Substitutions in an antibody Fv modelled against a Sulfurisphaera DUF4898 protein

The target is a DUF4898 domain-containing protein from Sulfurisphaera, possibly a single domain of it: MVNVESIESSITELLKLYDCKDCHIVNFILIKDIYRFFKFVFDNESTKFIVILPSSNRELEKIIKDIGKNKVRVFYSIDLKENSFIICFCNK

The starting Fv, numbered sequentially along its heavy (H:) and light (L:) chains, is: VH: QVQLQQSGAELVRPGTSVKMSCKAAGYTFTDYEIGWIKQRPGHGLEWIGDIDTDDDKTNYNEKFKVKATLTADTSSVTAYMQLSSLTSEDSAIYYCTRFQVGYFQYWGQGTLVTVSA VL: DIVMTQSPSSLAMSVGQKVTLSCKSSQSLVGKSFTGNYLAWYQQKPGQSPKMLVYFASRRVSGVPDRFIGSGSGTDFTLTISSVQAEDLADYFCQQGVQYPLTFGAGTKLELK

Here is the predicted structure of the unmutated complex.
Amino acid sequence: MVNVESIESSITELLKLYDCKDCHIVNFILIKDIYRFFKFVFDNESTKFIVILPSSNRELEKIIKDIGKNKVRVFYSIDLKENSFIICFCNK
Amino acid sequence: QVQLQQSGAELVRPGTSVKMSCKAAGYTFTDYEIGWIKQRPGHGLEWIGDIDTDDDKTNYNEKFKVKATLTADTSSVTAYMQLSSLTSEDSAIYYCTRFQVGYFQYWGQGTLVTVSA
Amino acid sequence: DIVMTQSPSSLAMSVGQKVTLSCKSSQSLVGKSFTGNYLAWYQQKPGQSPKMLVYFASRRVSGVPDRFIGSGSGTDFTLTISSVQAEDLADYFCQQGVQYPLTFGAGTKLELK
Repeated sequence: MVNVESIESSITELLKLYDCKDCHIVNFILIKDIYRFFKFVFDNESTKFIVILPSSNRELEKIIKDIGKNKVRVFYSIDLKENSFIICFCNK
Repeated sequence: QVQLQQSGAELVRPGTSVKMSCKAAGYTFTDYEIGWIKQRPGHGLEWIGDIDTDDDKTNYNEKFKVKATLTADTSSVTAYMQLSSLTSEDSAIYYCTRFQVGYFQYWGQGTLVTVSA
Repeated sequence: DIVMTQSPSSLAMSVGQKVTLSCKSSQSLVGKSFTGNYLAWYQQKPGQSPKMLVYFASRRVSGVPDRFIGSGSGTDFTLTISSVQAEDLADYFCQQGVQYPLTFGAGTKLELK
């Protein structure tokens, strides 16, 4: 029952709710260690984050939350490729 | 504070080898890779390779695959690079870096290698 | 290999002027649909090691002054220094982290008049 506009509206609402800007899609081509990617970003930023994972790849959430703790919120999108995710930098 | 302390300058002859060190401090050594960068005077920067200090896996630029050998010793918290069969083209400053996900955030002070007949 | 082309090769500026450095990649660093460019900018002052200023094309590293502004996507990237200071005398390099071999631009030398 969910269409593309409904999914995009949910993402837009999340970004507005948490005052998020500067979103990036990340592909795994050069990232050999997802753990090290999130450790790098979370160590270098004092902001909060939203990470949007592909619905087909749910195993990363625990790793991301273990590193980010209260700095990160994880959501899912059916529209993302298995080997990609979105990370946004948020004020809230 | 993150620090990468490199070994001192080397004056060597063609056809020999040199091994330089990069001692890390201020962070958990096995959490990050060590990258190595070549800079010739007046030239840009060339990525030589990187080593995963947790499992010793390496990635090399094909241009340096025969020239350079990367190793790491977790007990001494030190990464090493050996350059073999030295020529004048190997005269450069060599940096070690804390490498992560394609970026070089922290850099050592560099080791100057001079190859002279 | 992804070739990184920087322009100009050198530039002389007065304190307080705005400078824009260009970096172009031979291949898209992210594809067509989103930002998320694996591009970094480094500053190398005379006699010093390079220092990372910007990652993800636009994210300033902690402690880097606000006057350094990275932007761009795909193949075209810029580093802008909104008001050049005396301590900004340096070489500036861009670098892609998308694929091996990791590659740098040839650099832009910033000189002060």

All structures here are computed rather than measured, so every effect on binding is a prediction.

Step 1. The variant with valine in place of L:Phe34 and histidine in place of L:Gly36 is predicted to bind about as strongly as the starting Fv, which remains the template for further substitutions. Both positions lie in CDR-L1. Target residues carry no prefix: position 34 trades a marginal contact with Ile25 for one with Asn27, and the new histidine packs against His24, which glycine only grazes. H:Val101 loses its packing on Phe40, which may offset that gain.

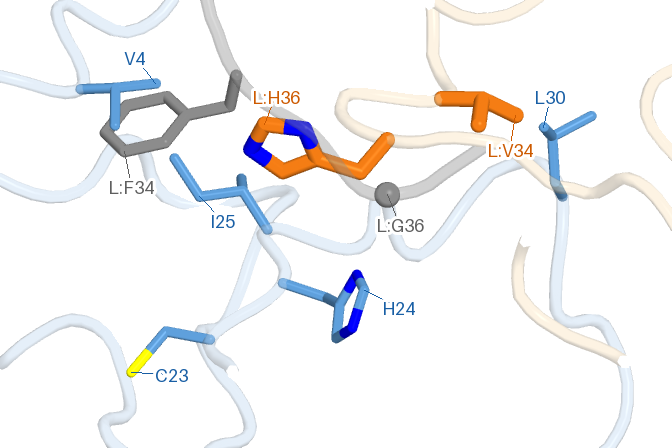
Valine at L:34 and histidine at L:36 near target His24 and Ile25, with the old binder laid onto the new pose; old side chains are gray, new ones orange and target residues blue. These views use one predicted model apiece and draw its polar contacts as dashes; the text counts only contacts that most of the models share.

Step 2. For leucine in place of L:Gly36 together with alanine in place of L:Phe56, the model expects binding to fall, and the template is kept. In the template, L:Phe56 of CDR-L2 packs against Phe37, while the glycine hardly reaches His24. The variant cannot be placed reliably. Alanine may leave a hydrophobic surface uncovered, or leucine may crowd CDR-L1, but the effects cannot be separated.

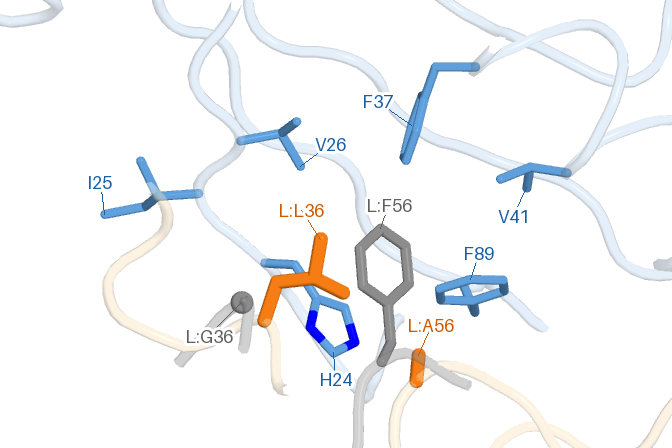
Leucine at L:36 and alanine at L:56, with target His24, Val26, Phe37 and Phe89.

Step 3. Tryptophan in place of H:Tyr103, combined with arginine in place of L:Ser62, is predicted to benefit binding, and this variant becomes the template. In CDR-H3, tyrosine packs only on Phe40, whereas the larger indole covers Phe37 as well. In CDR-L2, serine barely reaches Asn44; arginine packs against it, hydrogen-bonds to it through its own backbone, and also bonds to the backbone of Asp43. Either substitution could explain the gain, which comes despite the loss of H:Val101 packing on Phe40 and of a backbone hydrogen bond between L:Thr35 and Ile25.

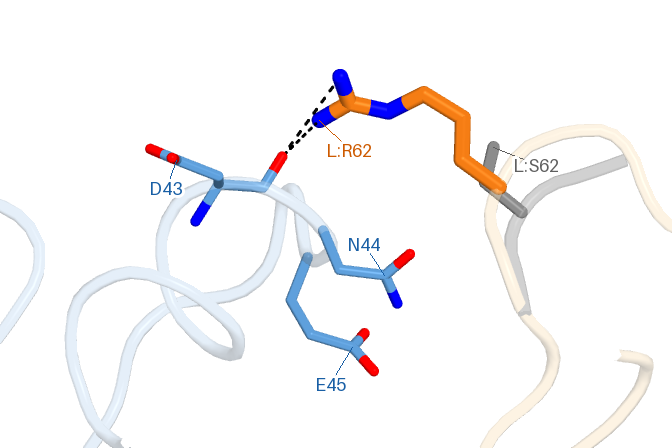
Arginine at L:62, with target Asp43, Asn44 and Glu45.

Step 4. With methionine in place of L:Arg59, predicted binding worsens sharply, and the substitution is dropped. This CDR-L2 arginine forms salt bridges with Asp22 and Glu45 and packs on Phe89. Methionine is long and flexible but uncharged, and the variant has no dependable pose. The two carboxylates probably need a partner that a hydrophobic side chain cannot supply.

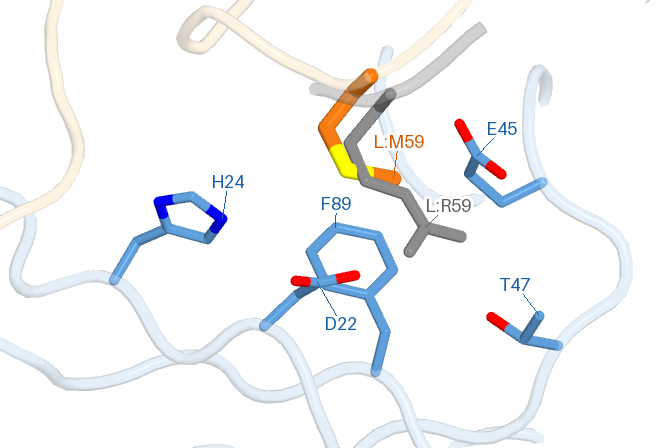
Methionine at L:59, with target Asp22, Glu45 and Phe89.

Step 5. The variant with phenylalanine in place of L:Tyr55 is expected to bind about as well as the template, which is retained. This framework tyrosine packs on Phe40 and Asn44 and hydrogen-bonds to Asn44 and Glu45. Phenylalanine gives up both bonds but packs against all three residues, suggesting that the hydroxyl contributes little net benefit.

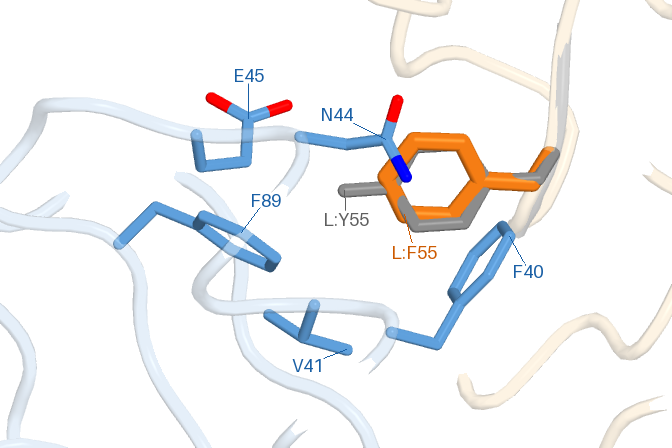
Phenylalanine at L:55, with target Phe40, Asn44 and Glu45.

Step 6. The variant carrying histidine in place of L:Tyr38 and glutamate in place of L:Arg62 is predicted to bind less strongly than the template and is set aside. The CDR-L1 tyrosine lightly touches Val26 and Phe37, and the arginine engages Asp43 and Asn44. No reliable pose emerges for the variant. A negative charge near Asp43 and Glu45 is a plausible cause, although histidine may also suit its hydrophobic neighbours poorly.

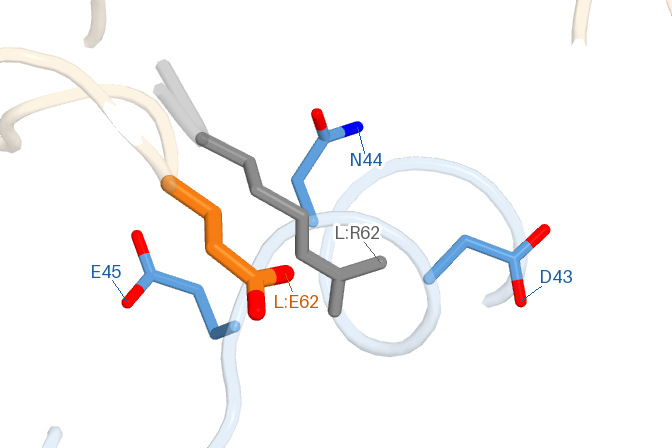
Glutamate at L:62, with target Asp43, Asn44 and Glu45.

Step 7. For serine in place of L:Lys32 and histidine in place of L:Ser33, the model expects binding to hold, and the template stands. Neither original CDR-L1 residue has a stable target contact, nor does the new serine. The histidine packs on Val4 and Glu8 and hydrogen-bonds to Glu8. These contacts near the target's N-terminus bring no evident advantage to the pair.

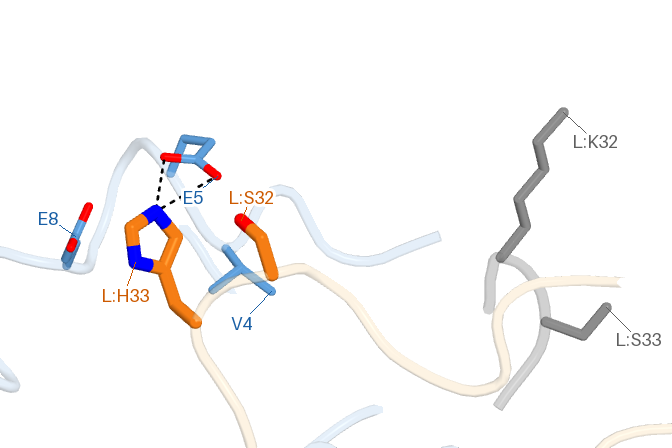
Serine at L:32 and histidine at L:33, with target Val4, Glu5 and Glu8 and the old binder laid onto the new pose.

Step 8. Phenylalanine in place of H:Tyr32 is predicted to be neutral for binding and is not carried forward. Both residues pack against Lys39 from CDR-H1. The ring alone appears sufficient for that contact.

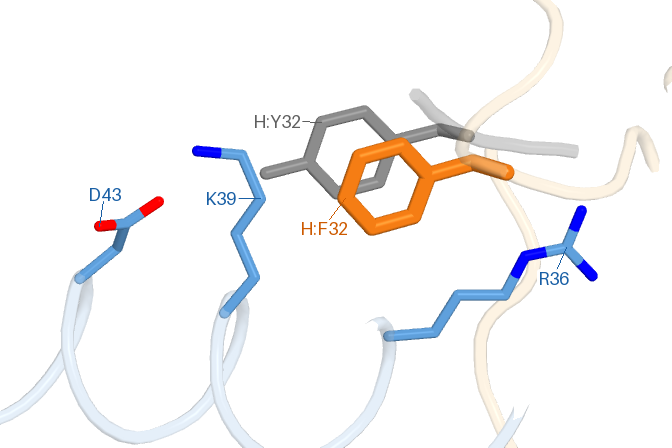
Phenylalanine at H:32, with target Arg36, Lys39 and Asp43.

Step 9. With glycine in place of both L:Tyr38 and L:Arg59, modelled binding worsens, and the template is unchanged. Position 38 loses its light contacts with Val26 and Phe37. Position 59 loses both salt bridges and only brushes Glu45 and Phe89. Step 4 makes the missing arginine the likelier cause, though the contacts do not explain why this pair suffers less than the methionine variant.

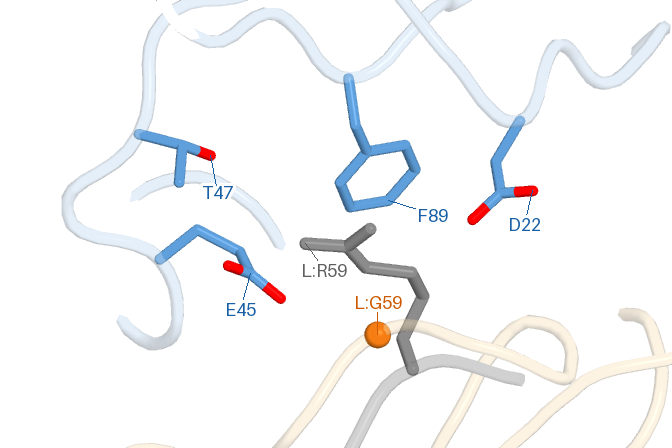
Glycine at L:59, with target Asp22, Glu45 and Phe89.

Step 10. The variant with lysine in place of L:Arg59 is predicted to bind far worse and is discarded. Lysine preserves the positive charge, yet the model finds no convincing pose. Charge alone therefore seems insufficient. Arginine's broad, planar guanidinium group may be needed to bridge Asp22 and Glu45 while the side chain rests on Phe89.

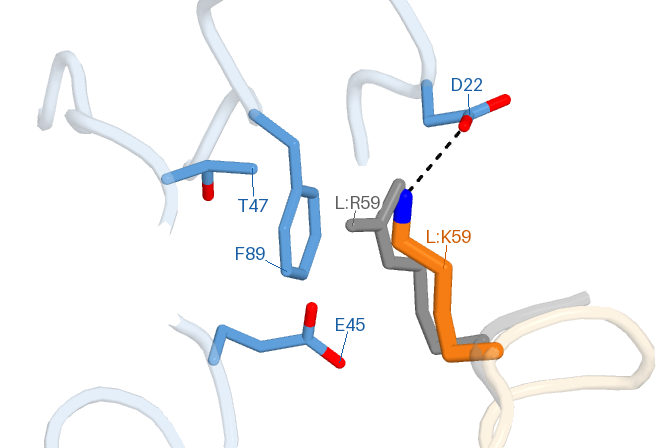
Lysine at L:59, with target Asp22, Glu45 and Phe89.

Step 11. The variant with methionine in place of L:Tyr55 is predicted to bind about as strongly as the template, so tyrosine stays. Like phenylalanine, methionine packs on Phe40, Asn44 and Glu45 without the hydrogen bonds, but here the pose shifts. H:Val101 regains Phe40, L:Phe34 packs on Val26, and L:Ser33 forms a backbone hydrogen bond with Asn27. Meanwhile H:Trp103 loses Phe37, and L:Phe56 loses both His24 and Phe37. These exchanges apparently balance, suggesting that position 55 does not require a ring.

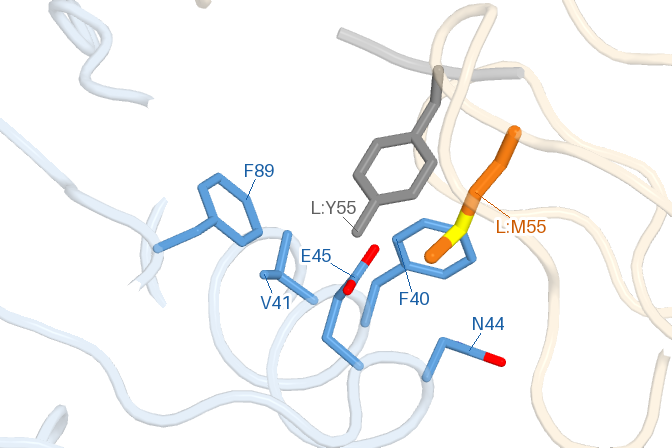
Methionine at L:55, with target Phe40, Asn44 and Glu45.

Step 12. For serine in place of L:Phe34 and phenylalanine in place of L:Tyr38, the model expects binding to stay level, and the pair is not adopted. Position 34 goes from no lasting contact to a faint one with Asn27. At position 38, light contact with Val26 and Phe37 becomes firm packing on Val26. Any benefit from that packing is either small or cancelled by the serine.

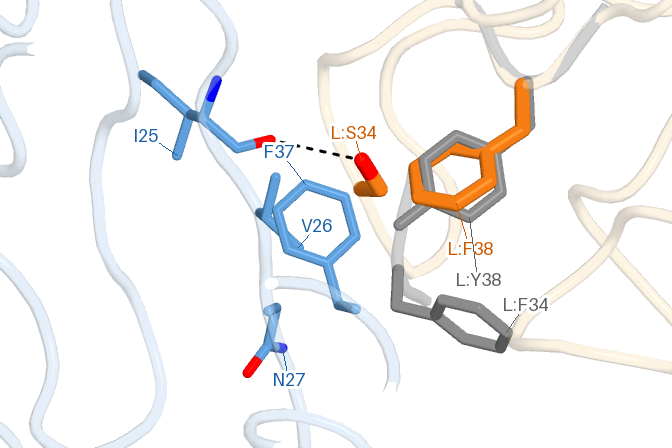
Serine at L:34 and phenylalanine at L:38, with target Val26, Asn27 and Phe37 and the old binder laid onto the new pose.

Step 13. Leucine in place of L:Phe56 is predicted to be beneficial for binding and enters the template. Phenylalanine packs on His24, Phe37 and Phe89, whereas leucine keeps only the first two, so the contacts alone do not explain the gain. A smaller, branched side chain may fit more comfortably while retaining hydrophobic bulk that the alanine of step 2 lacks.

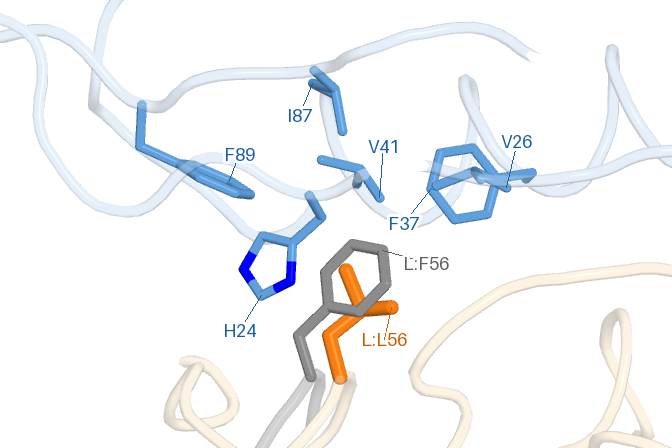
Leucine at L:56, with target His24, Phe37 and Phe89.

Step 14. With serine in place of L:Lys32 and asparagine in place of L:Ser58, predicted binding improves, and both are carried forward. Position 32 loses only a slight contact with Asn27. In CDR-L2, L:Ser58 hydrogen-bonds to Asp22, and the longer asparagine amide bonds to both Asp22 and His24. The added bond is a plausible source of the gain, although neither substitution is tested alone.

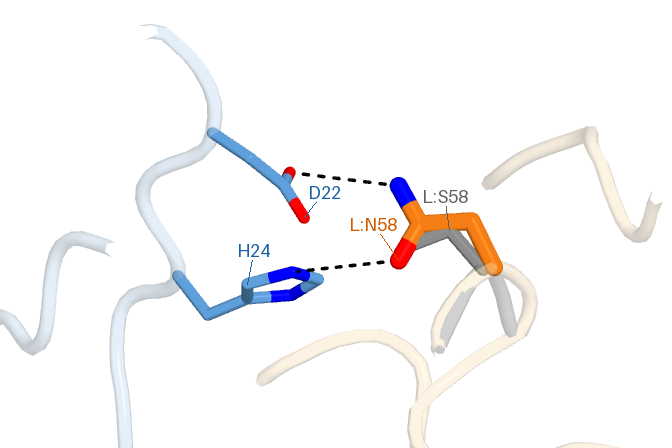
Asparagine at L:58, with target Asp22 and His24.

Step 15. The variant with phenylalanine in place of L:Tyr38 and alanine in place of L:Val98 is predicted to bind better, and it becomes the template. Tyrosine here packs only on Val26, while phenylalanine also reaches Ile31 and Phe37, a nonpolar cluster suited to a ring without a hydroxyl. Position 98, in CDR-L3, has no persistent target contact before or after, and H:Asp55 loses a salt bridge with target Lys32. Because the same phenylalanine brings no predicted gain in step 12, its value may depend on the accompanying residues, including the alanine.

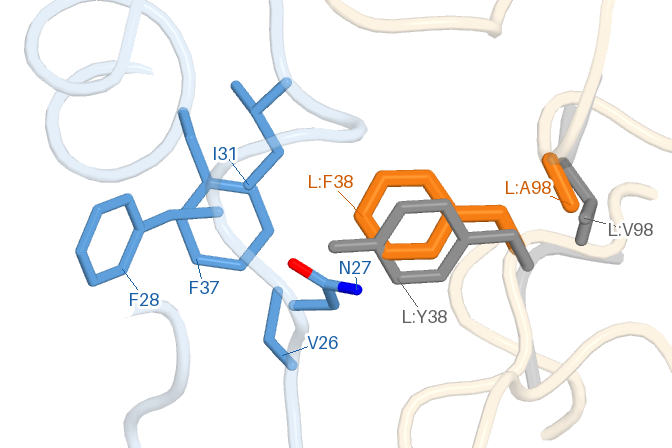
Phenylalanine at L:38 and alanine at L:98, with target Val26, Ile31 and Phe37.

Step 16. The variant with tyrosine in place of L:Phe34 is predicted to bind about as strongly as the template, which is kept. Phenylalanine makes no consistent target contact, and tyrosine merely grazes Asn27. As with valine and serine earlier, the position appears peripheral.

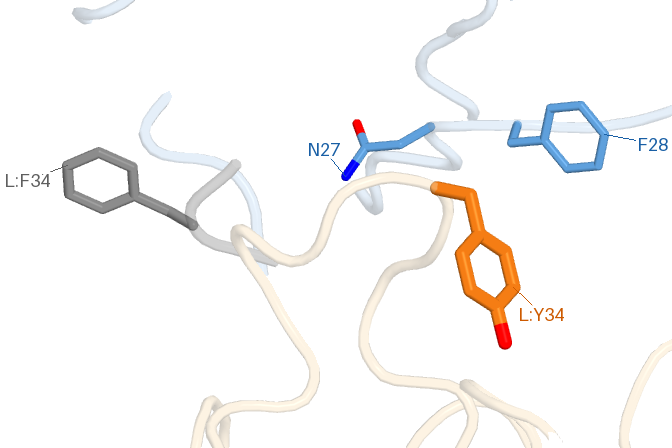
Tyrosine at L:34, with target Asn27 and Phe28 and the old binder laid onto the new pose.

The best design is the template from step 15, which carries H:Trp103, L:Ser32, L:Phe38, L:Leu56, L:Asn58, L:Arg62 and L:Ala98. Its interface is modelled with confidence, and it is predicted to bind far better than the starting Fv.

Its sequence is: VH: QVQLQQSGAELVRPGTSVKMSCKAAGYTFTDYEIGWIKQRPGHGLEWIGDIDTDDDKTNYNEKFKVKATLTADTSSVTAYMQLSSLTSEDSAIYYCTRFQVGWFQYWGQGTLVTVSA VL: DIVMTQSPSSLAMSVGQKVTLSCKSSQSLVGSSFTGNFLAWYQQKPGQSPKMLVYLANRRVRGVPDRFIGSGSGTDFTLTISSVQAEDLADYFCQQGAQYPLTFGAGTKLELK

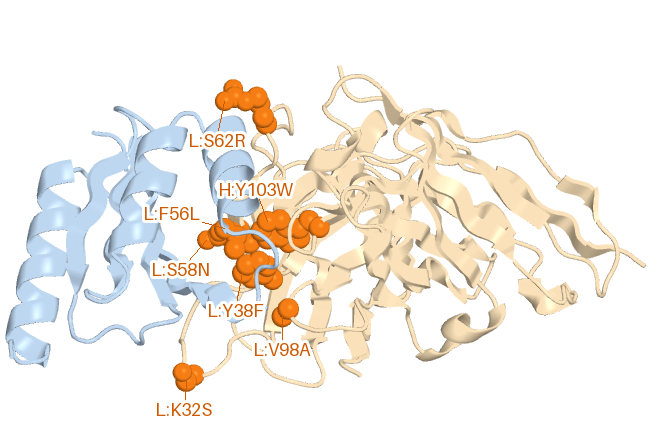
The final complex, with the target in pale blue, the binder in pale orange and side chains that differ from the start as orange spheres.

The predictions favor a binder that covers the target's helical Phe37 and Phe40 and supplies polar partners to the residues nearby. H:Gln100, H:Val101, H:Trp103, H:Gln105, L:Met52 and L:Tyr55 pack on these two rings, and L:Phe38 extends the nonpolar contact to Val26 and Ile31. Leucine is preferred to phenylalanine at L:56, while L:55 accepts tyrosine, phenylalanine or methionine.

Among the polar contacts, the clearest preference is for arginine at L:59, bridging Asp22 and Glu45. The favored design also places an asparagine at L:58 against Asp22 and His24, and an arginine at L:62 against Asp43 and Asn44. On the heavy chain, the backbone of H:Asp31 bonds to Arg36, and H:Glu33 pairs with target Lys32.

The predictions argue most firmly against replacing L:Arg59, even with lysine. Paired substitutions also suggest avoiding glutamate at L:62 and very small side chains at L:56. Varying L:34, reaching toward the target's N-terminus from L:33, or removing the hydroxyl of H:Tyr32 offers little expected gain.